Minibinder variants against quinol monooxygenase YgiN

The target is quinol monooxygenase YgiN from Lachnospiraceae.

Target sequence: MLKVVAKLTVKKDKIEEFKKTAEELIKKSNAEEQNIFYTLNQSVEDEQKFAFIECWKDSDALKAHEASEHFTKIFPMLGELAEISAPVELYNEVEY

Starting binder: REEVARMVREIAEEVVEENPGYKVVTRNNGHALVFFYPEEDDESIPVASAFVFIKDDHVNIYLRTKSGEIIPARVDVNDREGIKRVLARALE

In silico complex, binder last:
Amino acid sequence: MLKVVAKLTVKKDKIEEFKKTAEELIKKSNAEEQNIFYTLNQSVEDEQKFAFIECWKDSDALKAHEASEHFTKIFPMLGELAEISAPVELYNEVEY
Amino acid sequence: REEVARMVREIAEEVVEENPGYKVVTRNNGHALVFFYPEEDDESIPVASAFVFIKDDHVNIYLRTKSGEIIPARVDVNDREGIKRVLARALE
Repeated sequence: MLKVVAKLTVKKDKIEEFKKTAEELIKKSNAEEQNIFYTLNQSVEDEQKFAFIECWKDSDALKAHEASEHFTKIFPMLGELAEISAPVELYNEVEY
Repeated sequence: REEVARMVREIAEEVVEENPGYKVVTRNNGHALVFFYPEEDDESIPVASAFVFIKDDHVNIYLRTKSGEIIPARVDVNDREGIKRVLARALE
């Protein structure tokens, strides 16, 4: 299982627009066969800080997601409302 | 921003011309999203990708290489050779 953490800082006056714009991305990404979960999360400490937290079957699933119609349509729109605040982080789940 | 997106597309095509066995698809929705595939692939799973965010004086490039390395880069919008050096790493 591959976990993704993608952090963004949303422009202060664009927070509600950002959440609305992301809705289709969240729904369609969760509908991808190889997606485990796809969530958008707002920091409890800073309302402008958001993170996509995702889980994919493997790296091929993530690569296919990034080339999907919903990602390629919507991700650039989110880029106008927010700044990417850190490199995307990838994690393999440690099993217990 | 359309001029820079066109330049990025042209550079991506040069990269695949220099690396036989691959093809490239570029999507332009205000920025440039670049996807590399094996030449005979149905374009469902790219082997490498670059998300090129176009700003006034620079591009921010988030490149995932064929080997799986993630490379962030910031390049002056007028530095065509610099942009090509980054994108050329996609197939490494």

Nothing here has been assayed; all structures and effects on binding are a model's predictions.

The first variant swaps binder F to R at position 35 and S to R at position 49. F35 rests on target E66, A67 and T72, while S49 grazes E66. Grafting these onto the start greatly loosens its predicted grip. No reliable pose emerges, perhaps because long, charged side chains crowd the target helix. The start remains the parent sequence.

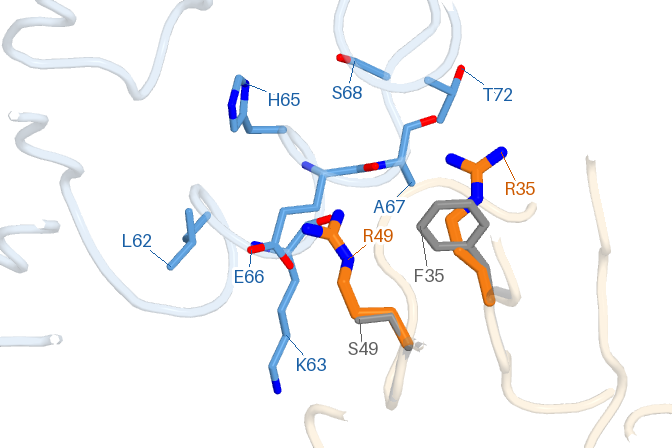
F to R at 35 and S to R at 49, overlaid on the parent pose near target E66, A67 and T72, with old side chains gray, new ones orange and target residues blue. Only one of the repeated predictions is pictured each time, with dashes for its possible hydrogen bonds; only those that persist from model to model count as bonds in the text.

Next come F to I at position 51 and Y to S at position 62, on neighboring strands. F51 touches target E66 and F71, and Y62 touches target I84. This variant's modelled grip is looser, so it is dropped. Its pose is uncertain, but losing two rings plausibly costs packing.

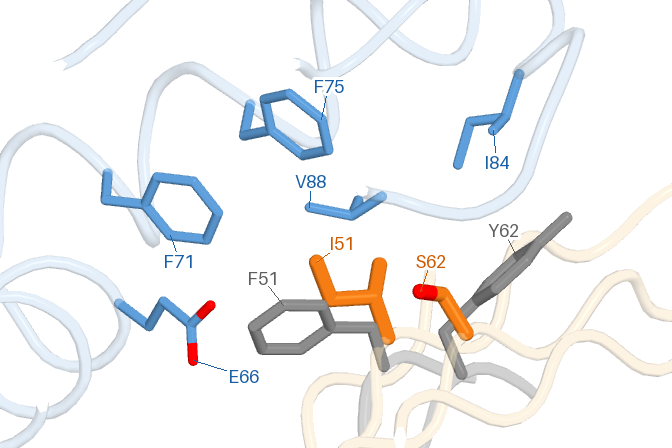
F to I at 51 and Y to S at 62, with target E66, F71 and I84.

The binder is altered by R to H at position 64 and G to V at position 68. R64 lies against target K63 and salt-bridges E66; G68 has no lasting contact. The predicted grip tightens, and this becomes the parent sequence. H64 and binder S49 now hydrogen-bond to target E66, and V68 meets target S59. Either swap could be responsible.

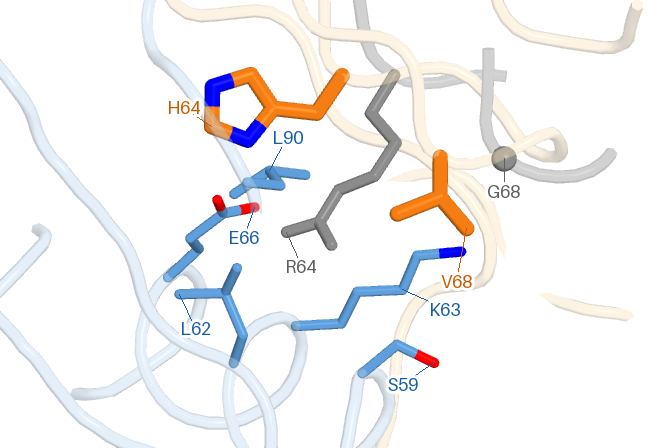
R to H at 64 and G to V at 68, with target S59, K63 and E66.

With F to L at position 51, where the ring touches target E66, F71 and F75, the computed association seems to hold. Leucine keeps only the F71 contact, suggesting that a ring is not essential here. The parent sequence retains F51.

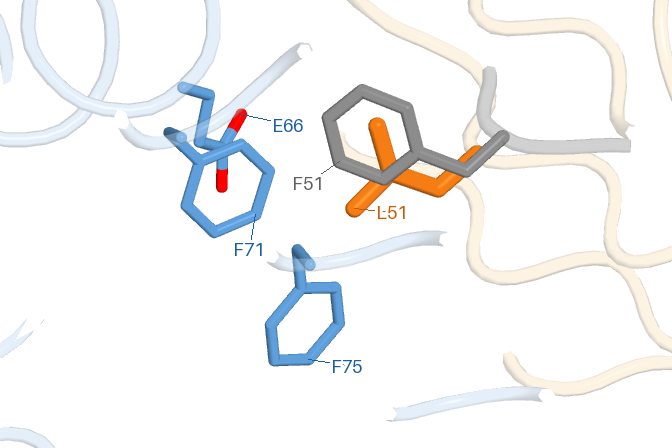
F to L at 51, with target E66, F71 and F75.

P to F at position 72 replaces a strand residue with no consistent target contact. Adding it improves the predicted grip, and it is kept. The new ring reaches target I84, probably extending the hydrophobic interface. Phenylalanine also generally suits strands better than proline does.

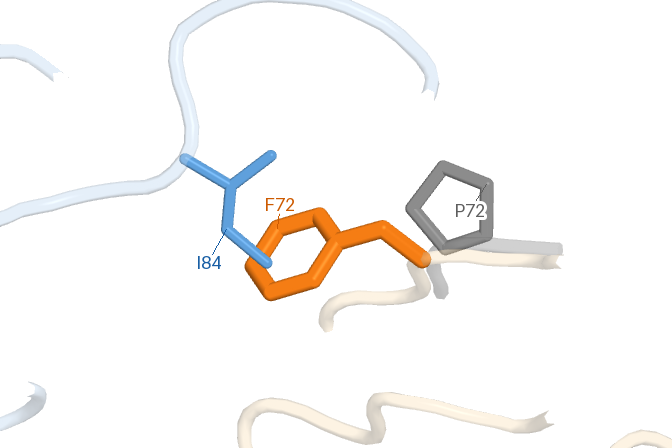
P to F at 72, with target I84.

K to F at position 55 changes a loop residue that brushes target G79 and E80. This variant's expected grip is looser, so K55 stays. The ring finds no stable partner, and a positive charge likely suits the acidic E80 better.

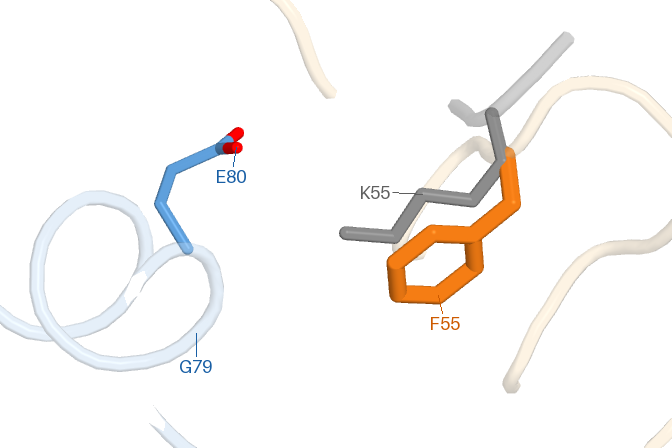
K to F at 55, with target G79 and E80.

The binder next takes F to I at position 35, whose ring now sits on target A67 and T72. Its modelled grip loosens, and the swap is dropped. Isoleucine keeps A67 but misses T72, apparently lacking the reach to span both.

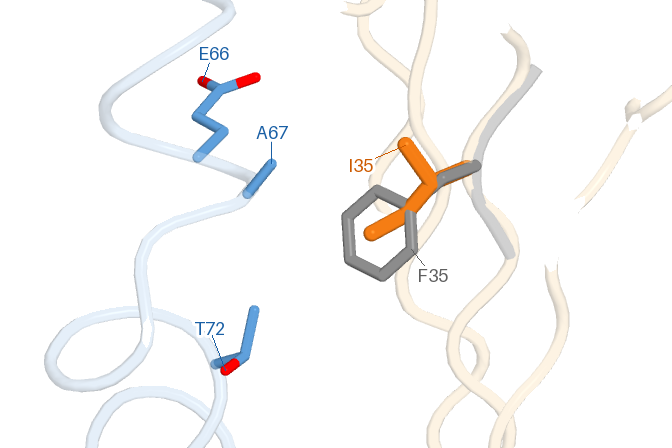
F to I at 35, with target A67 and T72.

With P to D at position 46, a loop residue lying against target K63 and A67, the predicted association seems to deteriorate sharply. There is no dependable pose to inspect, though proline may supply a rigid, nonpolar surface that aspartate cannot. P46 stays.

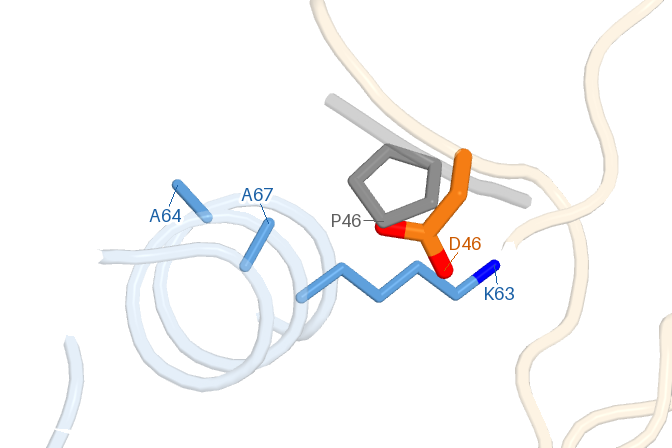
P to D at 46, with target K63, A64 and A67.

H to L at position 64 replaces a strand residue that contacts target L62, K63 and E66, hydrogen-bonding to the last. Grafting it onto the parent sequence improves the computed grip, and it carries forward. Leucine touches the same residues without the hydrogen bond, so nonpolar fit seems to matter more here than pairing with E66.

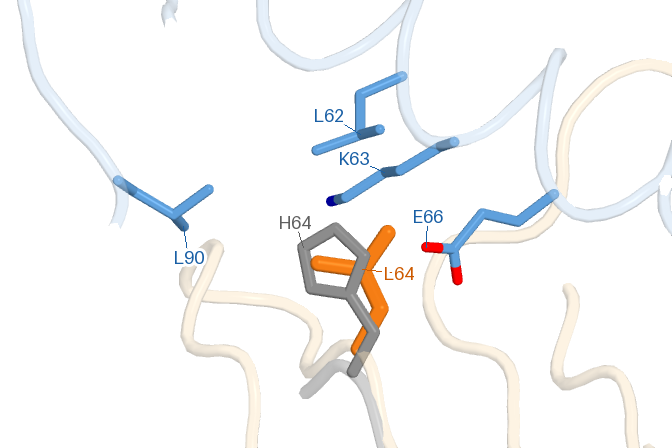
H to L at 64, with target L62, K63 and E66.

F to W at position 53 enlarges a strand residue resting on target F75 and P76. This variant's predicted grip is tighter, making it the parent sequence. Tryptophan keeps those contacts, adds G79 and E80, and hydrogen-bonds to the P76 backbone, while binder K55 gains a salt bridge to target E80. The broader ring and its NH donor probably both help.

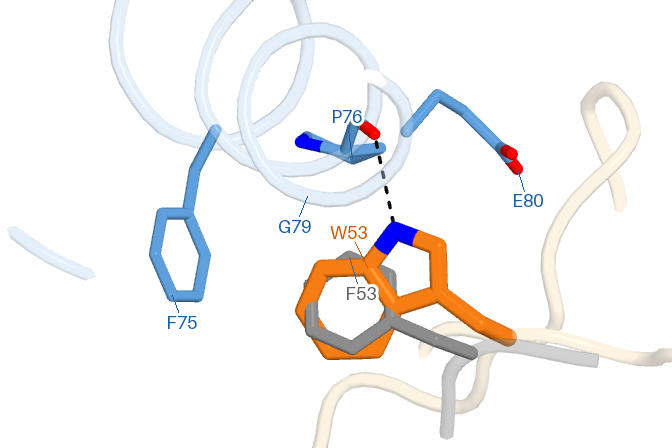
F to W at 53, with target F75, P76, G79 and E80.

The binder now receives F to I at position 35 and I to K at position 70. F35 covers target A67 and T72, and I70 covers target V88 and L90. The modelled grip loosens greatly, and neither swap is kept. I35 again misses T72. K70 retains its neighbors and salt-bridges target E66, but binder S49 loses its hydrogen bond there. A charge beside that hydrophobic patch may add to the cost of I35, though it is never tested alone.

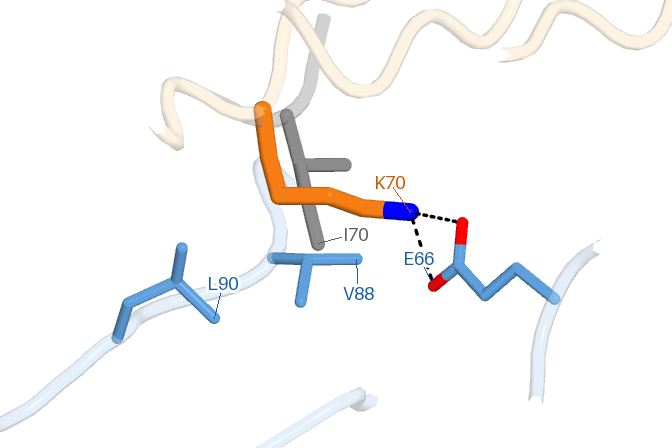
I to K at 70, with target E66, V88 and L90.

Another variant pairs F to V at position 35, over target A67 and T72, with I to F at position 54, which has no regular target contact. With these, the predicted association seems to deteriorate badly, and both are dropped. Valine only skims A67, again suggesting too little reach. F54 gains no partner, so contacts cannot explain its share.

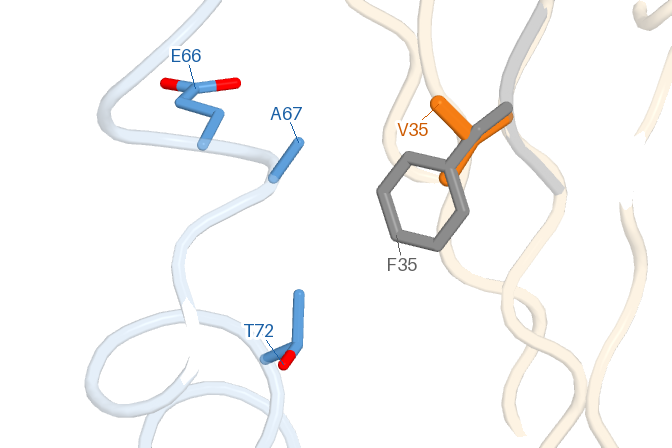
F to V at 35, with target A67 and T72.

R to M at position 27 changes a first-strand residue that just reaches target T72. Introducing it leaves the expected grip about the same. Methionine settles against T72, apparently for little benefit, and the parent sequence keeps R27.

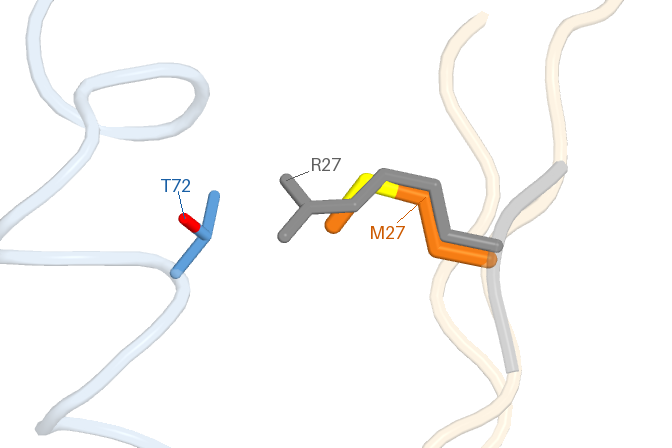
R to M at 27, with target T72.

S to K at position 49 replaces the strand serine hydrogen-bonded to target E66. This variant's computed grip is far looser, so S49 stays. No convincing pose forms despite the complementary charge. As with the earlier arginine, there may be no room for a long side chain.

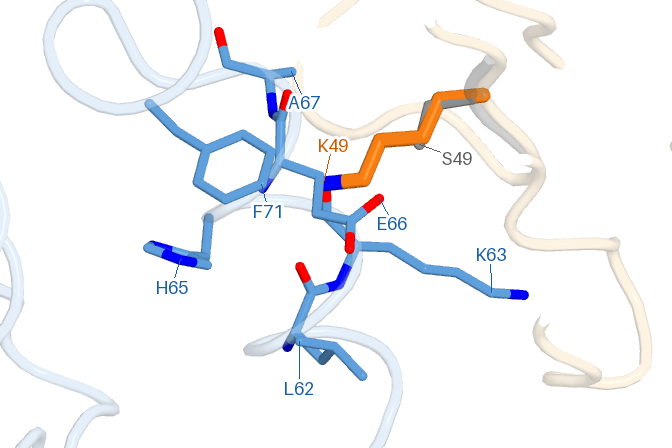
S to K at 49, overlaid on the parent pose near target K63, E66 and A67.

The binder is altered by V to I at position 47 and W to Y at position 53. V47 hydrogen-bonds through its backbone to target K63, and W53 spans target F75, P76, G79 and E80. The predicted grip weakens greatly, and both swaps are discarded. I47 preserves its bond, whereas tyrosine loses G79, E80 and the bond to P76. That points toward position 53 without clearing position 47.

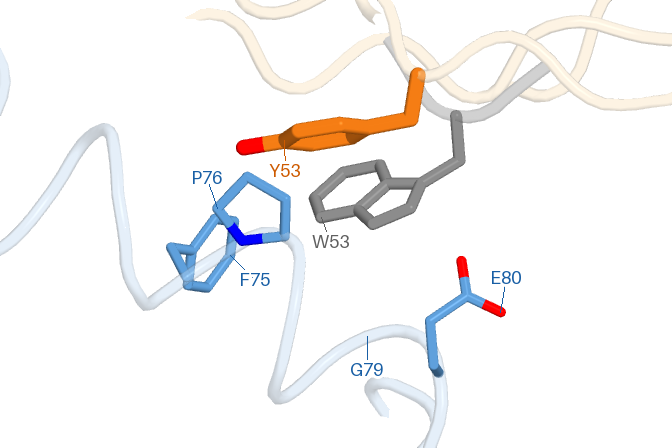
W to Y at 53, with target F75, P76, G79 and E80.

With V to G at position 68, where valine leans on target S59, the modelled association seems to deteriorate steeply. Glycine only grazes target S59, K63 and L90, and binder W53 loses hold of target P76 and E80. Valine, which stays, may brace its strand and help seat the whole binder.

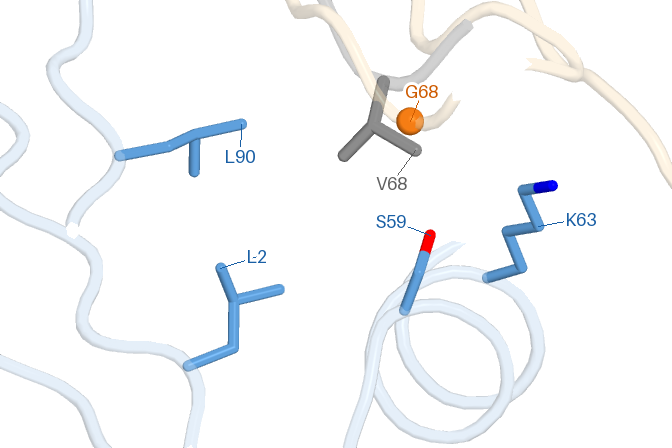
V to G at 68, with target S59, K63 and L90.

The best design overall is the variant that introduced W53. It carries L64, V68 and F72 as well, and is predicted to bind far better than the start, with a confidently modelled interface.

Final sequence: REEVARMVREIAEEVVEENPGYKVVTRNNGHALVFFYPEEDDESIPVASAFVWIKDDHVNIYLLTKSVEIIFARVDVNDREGIKRVLARALE

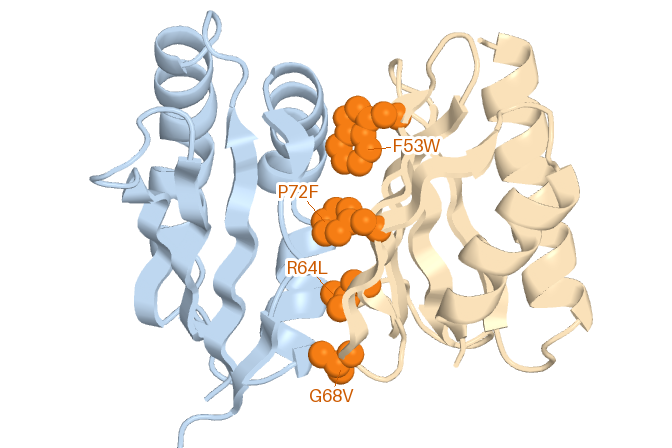
The final complex, with the target pale blue, the binder pale orange and side chains that differ from the start as orange spheres.

For this target, the predictions favor a largely hydrophobic binder sheet laid across its helices. That means tryptophan at 53 for target F75, P76, G79 and E80, phenylalanine at 35 to span target A67 and T72, and leucine at 64 against target L62, K63 and E66. Position 51 accepts phenylalanine or leucine beside target F71. Nonpolar binder residues V68, I70 and F72 extend the interface to target S59, V88, L90 and I84.

The predictions also favor keeping proline at 46, a small hydrogen-bonding serine at 49 for target E66, and lysine at 55 near target E80. They argue against smaller side chains at 35, aspartate at 46, phenylalanine at 55 and glycine at 68, and against chasing target E66 with a long positive side chain at 49 or, less certainly, at 70.